# Reading a minibinder interface, edit by edit

The starting design is a 92-residue minibinder that rests two helices and their connecting loop against its target, the Protein NO VEIN C-terminal domain-containing protein (possibly one domain of it). Every structure and binding outcome here is computed, not measured.

Target sequence: MREGSNVSDHTRNAQAIAKAWRSAVHELDPDRYQIEPLVGPDLDQRLDILDTETHTAYEFKVSGKNATGEFYKDIVKVIVWNRRHKKSIVRLVFITEEEWGRKYLNAPMPREYVKYLETHGLDVLVEYVRHA

Starting design: MKKSNKSVKIDLEFKTKLKDDKGELREVSVIIDRIKENGKVRYRLSVINEDGEIKEVEITDKERDAIYGLAFVPSAAELLSRYISRLLKRLQ

Co-folded model of the target and the binder:
Amino acid sequence: MREGSNVSDHTRNAQAIAKAWRSAVHELDPDRYQIEPLVGPDLDQRLDILDTETHTAYEFKVSGKNATGEFYKDIVKVIVWNRRHKKSIVRLVFITEEEWGRKYLNAPMPREYVKYLETHGLDVLVEYVRHA
Amino acid sequence: MKKSNKSVKIDLEFKTKLKDDKGELREVSVIIDRIKENGKVRYRLSVINEDGEIKEVEITDKERDAIYGLAFVPSAAELLSRYISRLLKRLQ
């Protein structure tokens, strides 16, 4: 019997996991991992987590129904970040719930974006959180 | 005789690598048990090394959720190792 399998339950669980993840990462190394840094001082957009040593952005997204839109928005946030900062982000790890992420991000068009960005110096990975 | 109101279920089980006392990465088994006792839920993290030695620590809901977020994200494997090691230091 699947518990918490509806869209609302997946969203709540992923939000809790993302919040716990950010807190744990920051506690481990607060100088290396920046939490919710502004993309620009004049912009109302933030990354979730920036690893300043590997130049990697980690983004948790909980909205399964709009996973593709959130994916593209995070890509644009990273592109804008790279225009505003001296040190470029070279890797975006987009972390989402497995069921919704596989359904929406294995489509041809997201794959074409990943291929394009890779050839332009941004490695985009889609990785998954599981939950019981 | 009063019956027990305790149940234990495996909440999460996986393998990963942790640094041993010499700094070398060694495979371990990681188990999170969900323990329900008299209506209250708590979680226990167990780490079992290659020699069968077990280290256990009680963890919070937040710490359980952090492990879930790190356990299946390949790009976070180093973070997972460091986080689990930090939790185990509570025994020391």
């Amino acid at each position: 019997m699947r518990e918490g399998s509806n869209v609302s339950d997946h969203t709540r669980n992923a939000q809790a996991i993302a919040k716990a993840w950010r807190s744990a990462v920051h506690e481990l190394d607060p100088d290396r991992y920046q939490i919710e840094p502004l993309v620009g001082p004049d912009l109302d957009q933030r990354l979730d987590i920036l690893d300043t040593e590997t130049h990697t952005a980690y983004e948790f997204k909980v909205s399964g129904k709009n996973a593709t839109g959130e994916f593209y928005k995070d890509i644009v946030k990273v592109i804008v970040w790279n225009r505003r900062h001296k040190k470029s982000i070279v890797r975006l790890v987009f972390i989402t719930e497995e069921e919704w992420g596989r359904k929406y991000l294995n489509a041809p068009m997201p794959r074409e974006y990943v291929k394009y960005l890779e050839t332009h110096g941004l490695d985009v990975l889609v990785e998954y959180v599981r939950h019981a | 005789m009063k019956k027990s109101n305790k149940s234990v279920k495996i909440d999460l089980e996986f393998k990963t690598k942790l640094k041993d006392d010499k700094g070398e990465l060694r495979e371990v088994s990681v188990i999170i048990d969900r323990i329900k006792e008299n209506g209250k839920v708590r979680y226990r993290l167990s780490v079992i090394n290659e020699d069968g030695e077990i280290k256990e620590v009680e963890i919070t809901d937040k710490e359980r959720d952090a492990i879930y977020g790190l356990a299946f994200v390949p790009s976070a494997a180093e973070l997972l190792s460091r986080y689990i090691s930090r939790l185990l230091k509570r025994l020391q």

The binder's first helix lies along the target helix bearing Ile17, Ala20 and Trp21. Its loop reaches target strand residues Tyr58, Val93, Ile95 and Glu127, and its second helix covers the target's Ala24, Leu28 and Tyr33.

Each trial edits the current lead, the best design so far, and is compared with it. Edited residues belong to the binder, and the residues they touch belong to the target.

## Trial 1: L79I

Leu79, in the second helix, packs against Trp21 and Tyr33. Should L79I be considered a predicted gain-of-binding variant?

Result: Yes, it is predicted to gain binding, and it becomes the current lead. Ile79 touches Val25, Tyr33 and Tyr58. Its earlier branch point may fit this hydrophobic patch better, outweighing the loss of the binder's Gly69 hydrogen bond and Arg82 salt bridge.

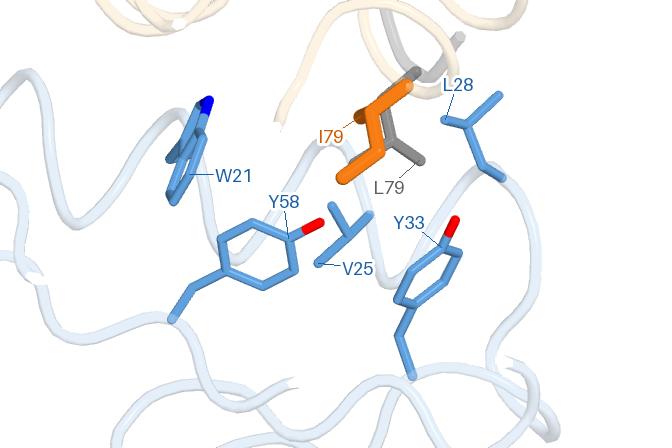
L79I is shown near Trp21, Val25, Tyr33 and Tyr58, with the old side chain gray, the new one orange and target residues blue. Here and below, any dashes link polar atoms that lie close in one sampled model; some don't hold up in repeat predictions, and the text doesn't count them.

## Trial 2: D65N

Asp65, in the first helix, rests on Ile17. Does D65N give better predicted affinity than the current lead has?

Result: No, predicted affinity is about equal, so the edit is dropped. Asn65 keeps the same contact, suggesting that the negative charge matters little.

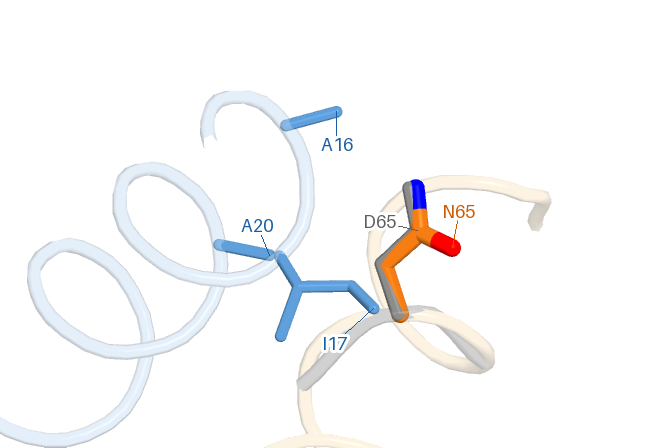
D65N is shown beside target Ala16, Ile17 and Ala20.

## Trial 3: A66G

Ala66, in the first helix, sits against Ala20. Does A66G make the binder bind better in the model?

Result: No, modelled binding is worse, and Ala66 stays. Gly66 hardly reaches Ala20, and binder Tyr83 loses Leu28. Despite hydrogen bonds regained elsewhere, removing the methyl group probably loosens both the packing and the helix.

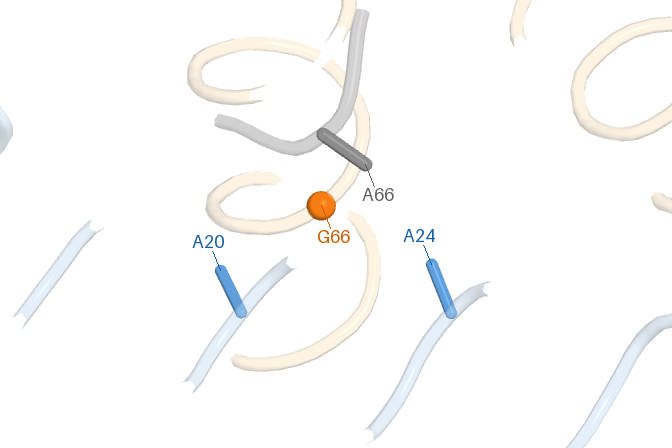
A66G is shown with target Ala20 and Ala24.

## Trial 4: D65T

Asp65 still leans on Ile17. Should D65T count as a predicted gain of binding?

Result: No, the prediction is neutral, and Asp65 stays. Thr65 spreads across Ala16, Ile17 and Ala20, but binder Tyr68 loses Ile17, so the changes may cancel.

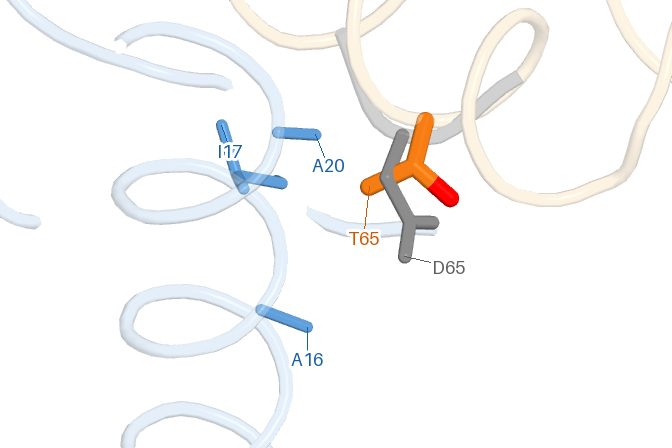
D65T is shown against target Ala16, Ile17 and Ala20.

## Trial 5: K62E

Lys62, in the first helix, touches Ala20 and Ser23. Does K62E improve predicted affinity over the current lead?

Result: Yes, predicted affinity is better, and the edit is kept. Glu62 retains Ala20 and hydrogen-bonds to Ser23. A negative side chain of this length may also suit the nearby target Lys19 better than another lysine does.

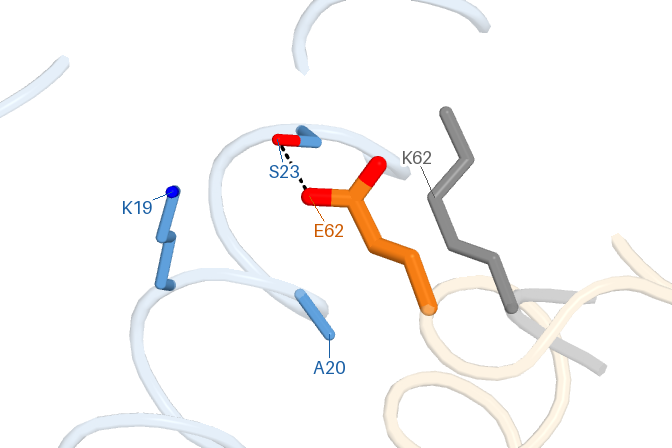
K62E is shown near target Lys19, Ala20 and Ser23.

## Trial 6: D11E

Asp11, in the first strand, has no lasting target contact. Does D11E make modelled binding stronger?

Result: No, modelled binding stays about the same, and the edit is set aside. Glu11 is longer but still finds no steady partner.

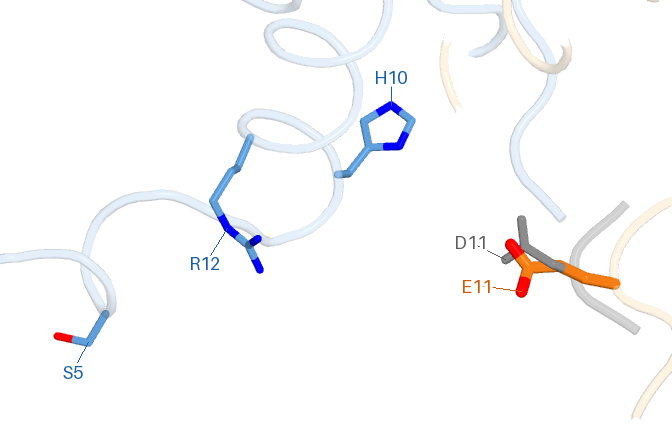
D11E is shown with target Ser5, His10 and Arg12.

## Trial 7: R34L + E62D + R82W

Arg34, in the second strand, has no steady partner. Glu62 touches Ala20 and hydrogen-bonds to Ser23. Arg82, in the second helix, packs against Leu28 and hydrogen-bonds to Tyr33, close to the like-charged Arg32. Is this set a predicted gain-of-binding variant?

Result: No, it is predicted to lose binding and is discarded. The binder shifts position. Leu34 makes no lasting contact, the shorter Asp62 loses Ser23, and Trp82 lies on Leu28 and Asp29 without the Tyr33 bond. Lost polar contacts may explain the decline, but no single edit can be blamed.

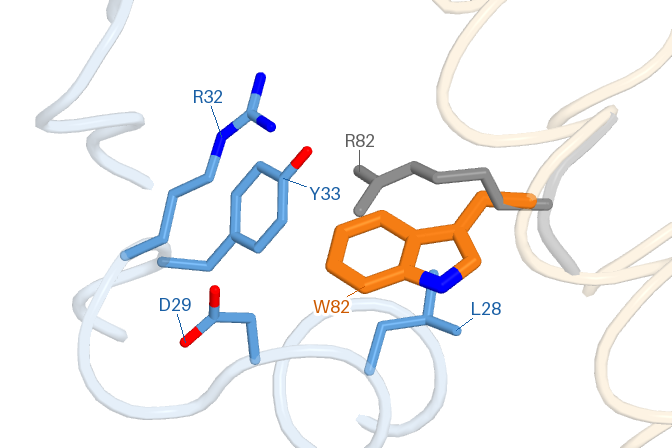
R82W is shown among target Leu28, Asp29, Arg32 and Tyr33.

## Trial 8: V8Y

Val8, in the first strand, grazes Met1, Arg2 and Glu3. Does V8Y give better predicted affinity than the current lead has?

Result: No, predicted affinity is about equal, and Val8 stays. Tyr8 holds no steady contact, so this position seems peripheral.

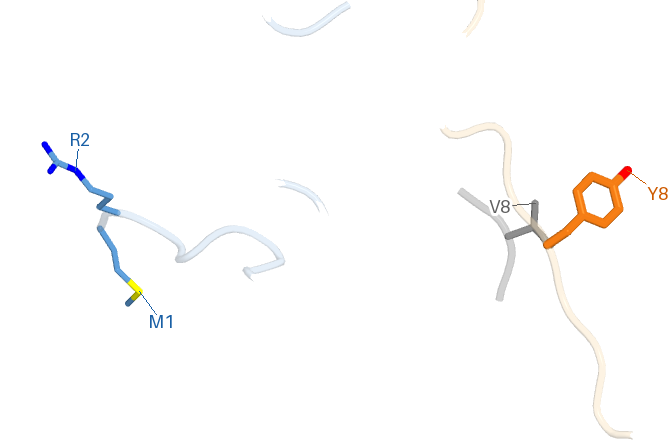
V8Y is shown with target Met1 and Arg2.

## Trial 9: R64N

Arg64, in the first helix, only brushes Thr11. Is R64N expected to make the binder bind better?

Result: No, expected binding is about the same, and the edit is dropped. Asn64 brushes Arg12 instead, apparently exchanging one marginal contact for another.

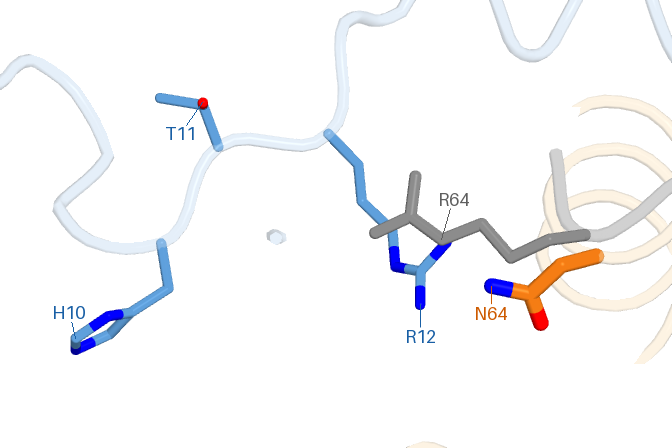
R64N is shown near target His10, Thr11 and Arg12.

## Trial 10: V8I + L70K + R82S

Val8 grazes the target's first residues, Leu70 in the first helix packs against Trp21, and Arg82 contacts Leu28 and Tyr33. Should this set be considered a predicted gain of binding?

Result: No, it is predicted to lose binding, and the current lead stands. Ile8 has no steady partner, Lys70 still meets Trp21, and Ser82 keeps only Leu28. A charge on a hydrophobic patch and the missing Tyr33 hydrogen bond are both plausible costs.

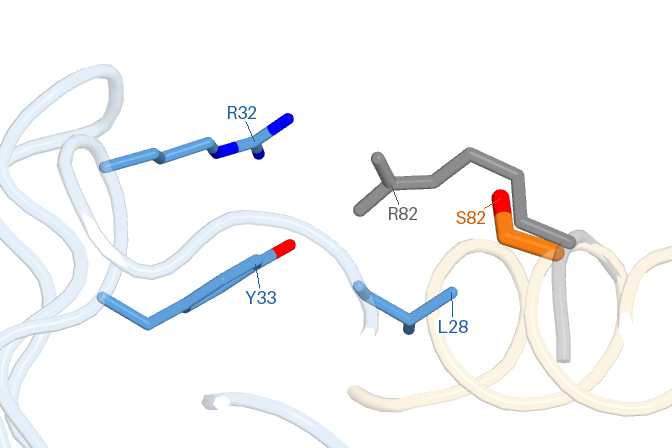
R82S is shown with target Leu28, Arg32 and Tyr33.

## Trial 11: D11E + D65N + L70F

Asp11 has no steady partner, Asp65 now just skims Ala16, Ile17 and Ala20, and Leu70 lies on Trp21. Do these edits improve predicted affinity over the current lead?

Result: Yes, predicted affinity is better, and all three are carried forward. Glu11 touches Ala132, Asn65 packs against Ile17, and Phe70 covers Trp21, Ala24 and Val25. D11E and D65N were each neutral earlier, which hints that broader aromatic packing helps, but L70F is not tested alone, so the gain belongs to the set.

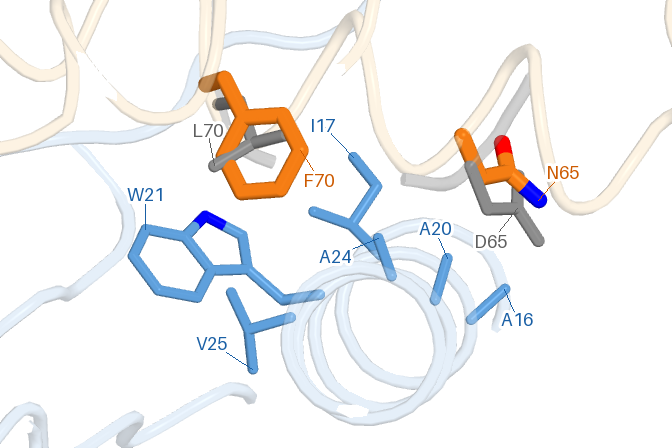
D65N and L70F are shown along target Ala16, Ile17, Ala20, Trp21, Ala24 and Val25.

## Trial 12: R64A

Arg64 now has no lasting target contact. Does R64A make the binder bind better in the model?

Result: No, modelled binding stays about the same, and the edit is set aside. Ala64 grazes Arg12, while binder Glu11 and Asp61 form salt bridges to that arginine. These bridges may be too exposed to water to add much.

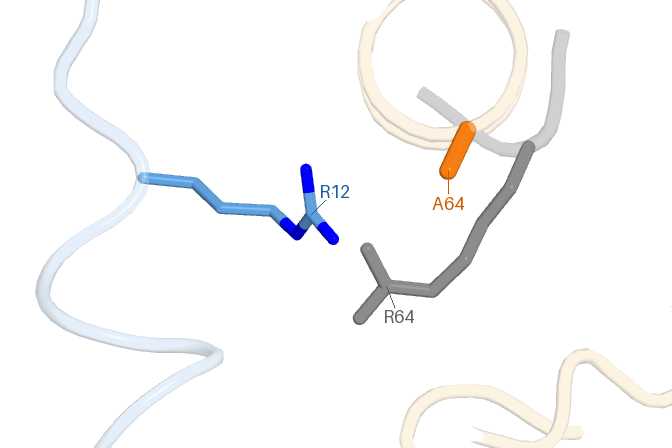
R64A is shown beside target Arg12.

## Trial 13: N65Q + F72R + P74A

Asn65 touches Ile17, Phe72 at the end of the first helix rests on Arg130, and the loop's Pro74 packs against Glu127. Is this set a predicted gain-of-binding variant?

Result: No, it is predicted to lose a great deal of binding and is discarded. Gln65 moves to Ala16, Arg72 touches Val129 close to the positive Arg130, and Ala74 makes a backbone hydrogen bond to Glu127. Binder Ser75 loses Val93. Charge repulsion and a floppier loop could both contribute, though the edits cannot be separated.

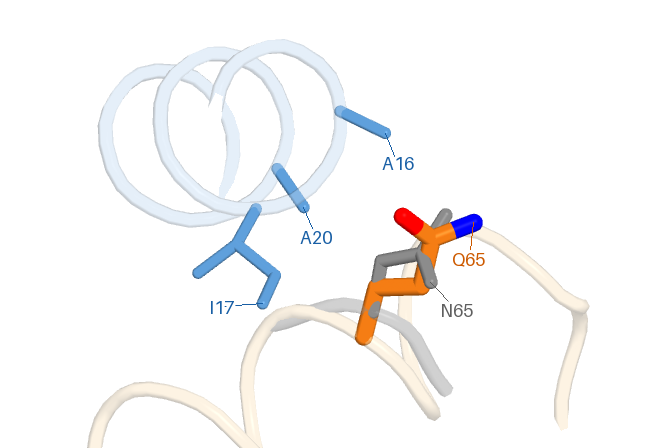
N65Q is shown with target Ala16, Ile17 and Ala20.

## Trial 14: R64A + F72Q + R86L

Arg64 lacks a steady partner, and Phe72 rests on Arg130. Arg86, in the second helix, packs against Glu27 and Leu28 and forms a salt bridge with Glu27. Does this set give better predicted affinity than the current lead has?

Result: Yes, predicted affinity is better, and the set becomes the current lead. Gln72 packs against Val129 and Arg130 and hydrogen-bonds to the Arg130 backbone. Leu86 keeps the packing without the salt bridge. Ala64 grazes Arg12, and the bridges from binder Glu11 and Asp61 reappear. Since R64A alone is neutral, the gain probably involves the new hydrogen bond, the nonpolar cover for Leu28, or both.

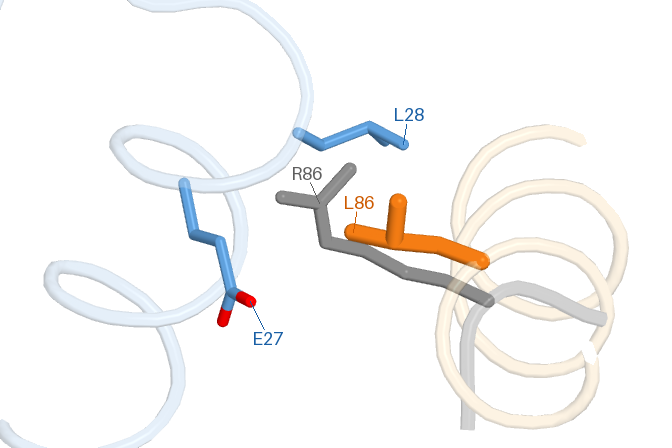
R86L is shown against target Glu27 and Leu28.

## Trial 15: Y43K + R82A + L86Q

Tyr43, in the third strand, brushes Arg12. Arg82 packs against Leu28 and now forms a salt bridge with Asp29, while Leu86 covers Glu27 and Leu28. Do these edits make modelled binding stronger?

Result: No, modelled binding is worse, and none is kept. Lys43 has no steady contact, and Ala82 and Gln86 touch only Leu28. Binder Asp61 loses its bridge to Arg12, and binder Asn65 also lets go of that residue. The cost may be spread across these losses.

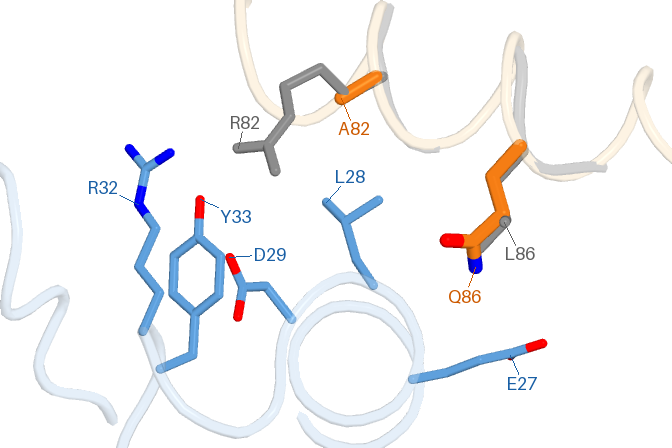
R82A and L86Q are shown near target Glu27, Leu28, Asp29, Arg32 and Tyr33.

## Trial 16: F70P

Phe70 covers Trp21, Ala24 and Val25. Should F70P be considered a predicted gain-of-binding variant?

Result: No, the predicted loss is large, and Phe70 stays. The variant cannot be placed reliably on the target. Proline removes the aromatic surface and lacks the backbone NH that a helix uses, so it probably disrupts both packing and shape.

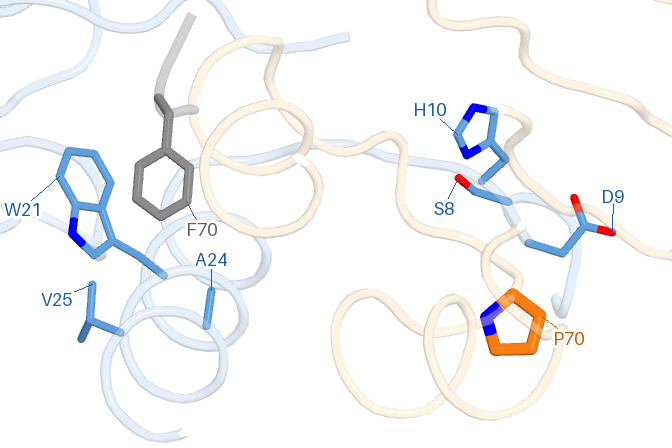
F70P is laid onto the earlier design's pose, with target residues including Trp21, Ala24 and Val25.

## Trial 17: D61N

Asp61, in the first helix, holds Arg12 through a salt bridge and a backbone hydrogen bond. Does D61N improve predicted affinity over the current lead?

Result: No, predicted affinity is about equal, and Asp61 stays. Asn61 still hydrogen-bonds to Arg12, so a neutral polar partner appears sufficient.

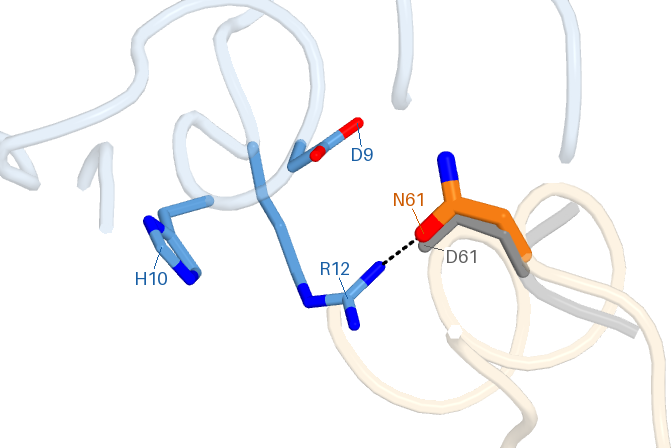
D61N is shown with target Asp9, His10 and Arg12.

## Trial 18: Y68F

Tyr68, in the first helix, packs against Arg12, Ile17 and Ala132 and hydrogen-bonds to the Arg130 backbone. Is Y68F expected to make the binder bind better?

Result: No, expected binding is about the same, and Tyr68 stays. Phe68 keeps the packing without the hydrogen bond, suggesting that the hydroxyl adds little.

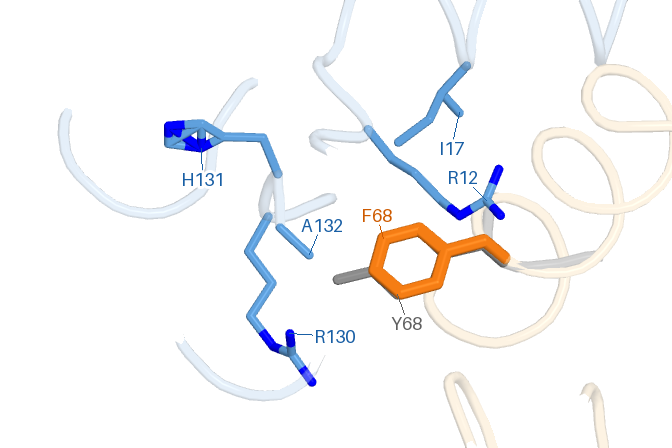
Y68F is shown among target Arg12, Ile17, Arg130, His131 and Ala132.

## What this target wants from a binder

The best design comes from trial 14 and carries D11E + K62E + R64A + D65N + L70F + F72Q + L79I + R86L. It is predicted to bind far better than the start, with a confidently modelled interface.

Final design: MKKSNKSVKIELEFKTKLKDDKGELREVSVIIDRIKENGKVRYRLSVINEDGEIKEVEITDEEANAIYGFAQVPSAAEILSRYISLLLKRLQ

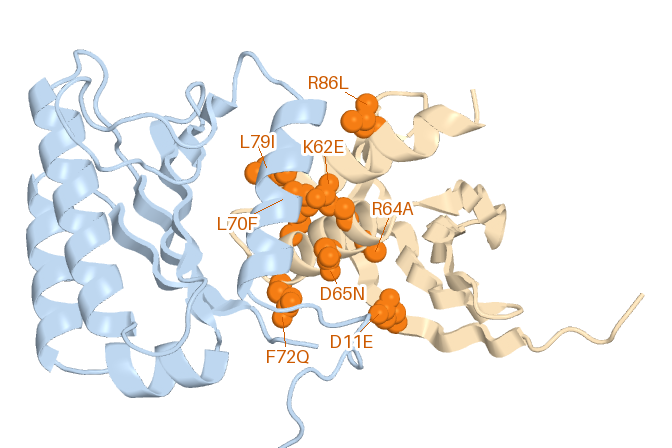
The final complex is shown with the target pale blue, the binder pale orange and side chains that differ from the start as orange spheres.

The predictions favor close nonpolar packing along the target helix. On the binder, that means alanine at 66 against target Ala20, and isoleucine at 79 against target Val25, Tyr33 and Tyr58. Phenylalanine at 70 over target Trp21 and leucine at 86 over target Leu28 fit the same pattern, though each arrives with other edits. Either tyrosine or phenylalanine serves at 68. The binder's Val73, Pro74 and Ser75 hold the target's strands around Glu127.

Around this core, the predictions favor glutamate at binder position 62, which ends up paired with target Lys19. With less certainty, they favor glutamine at 72 for the target's Arg130 backbone and arginine at 82 near target Asp29; every replacement of Arg82 comes in a losing set. Binder positions 8, 11, 61, 64 and 65 tolerate the single edits tried.

The predictions argue against glycine at binder position 66 and proline at 70. More tentatively, they discourage positive charges facing the target's Trp21 or Arg130, and removal of the binder's loop proline.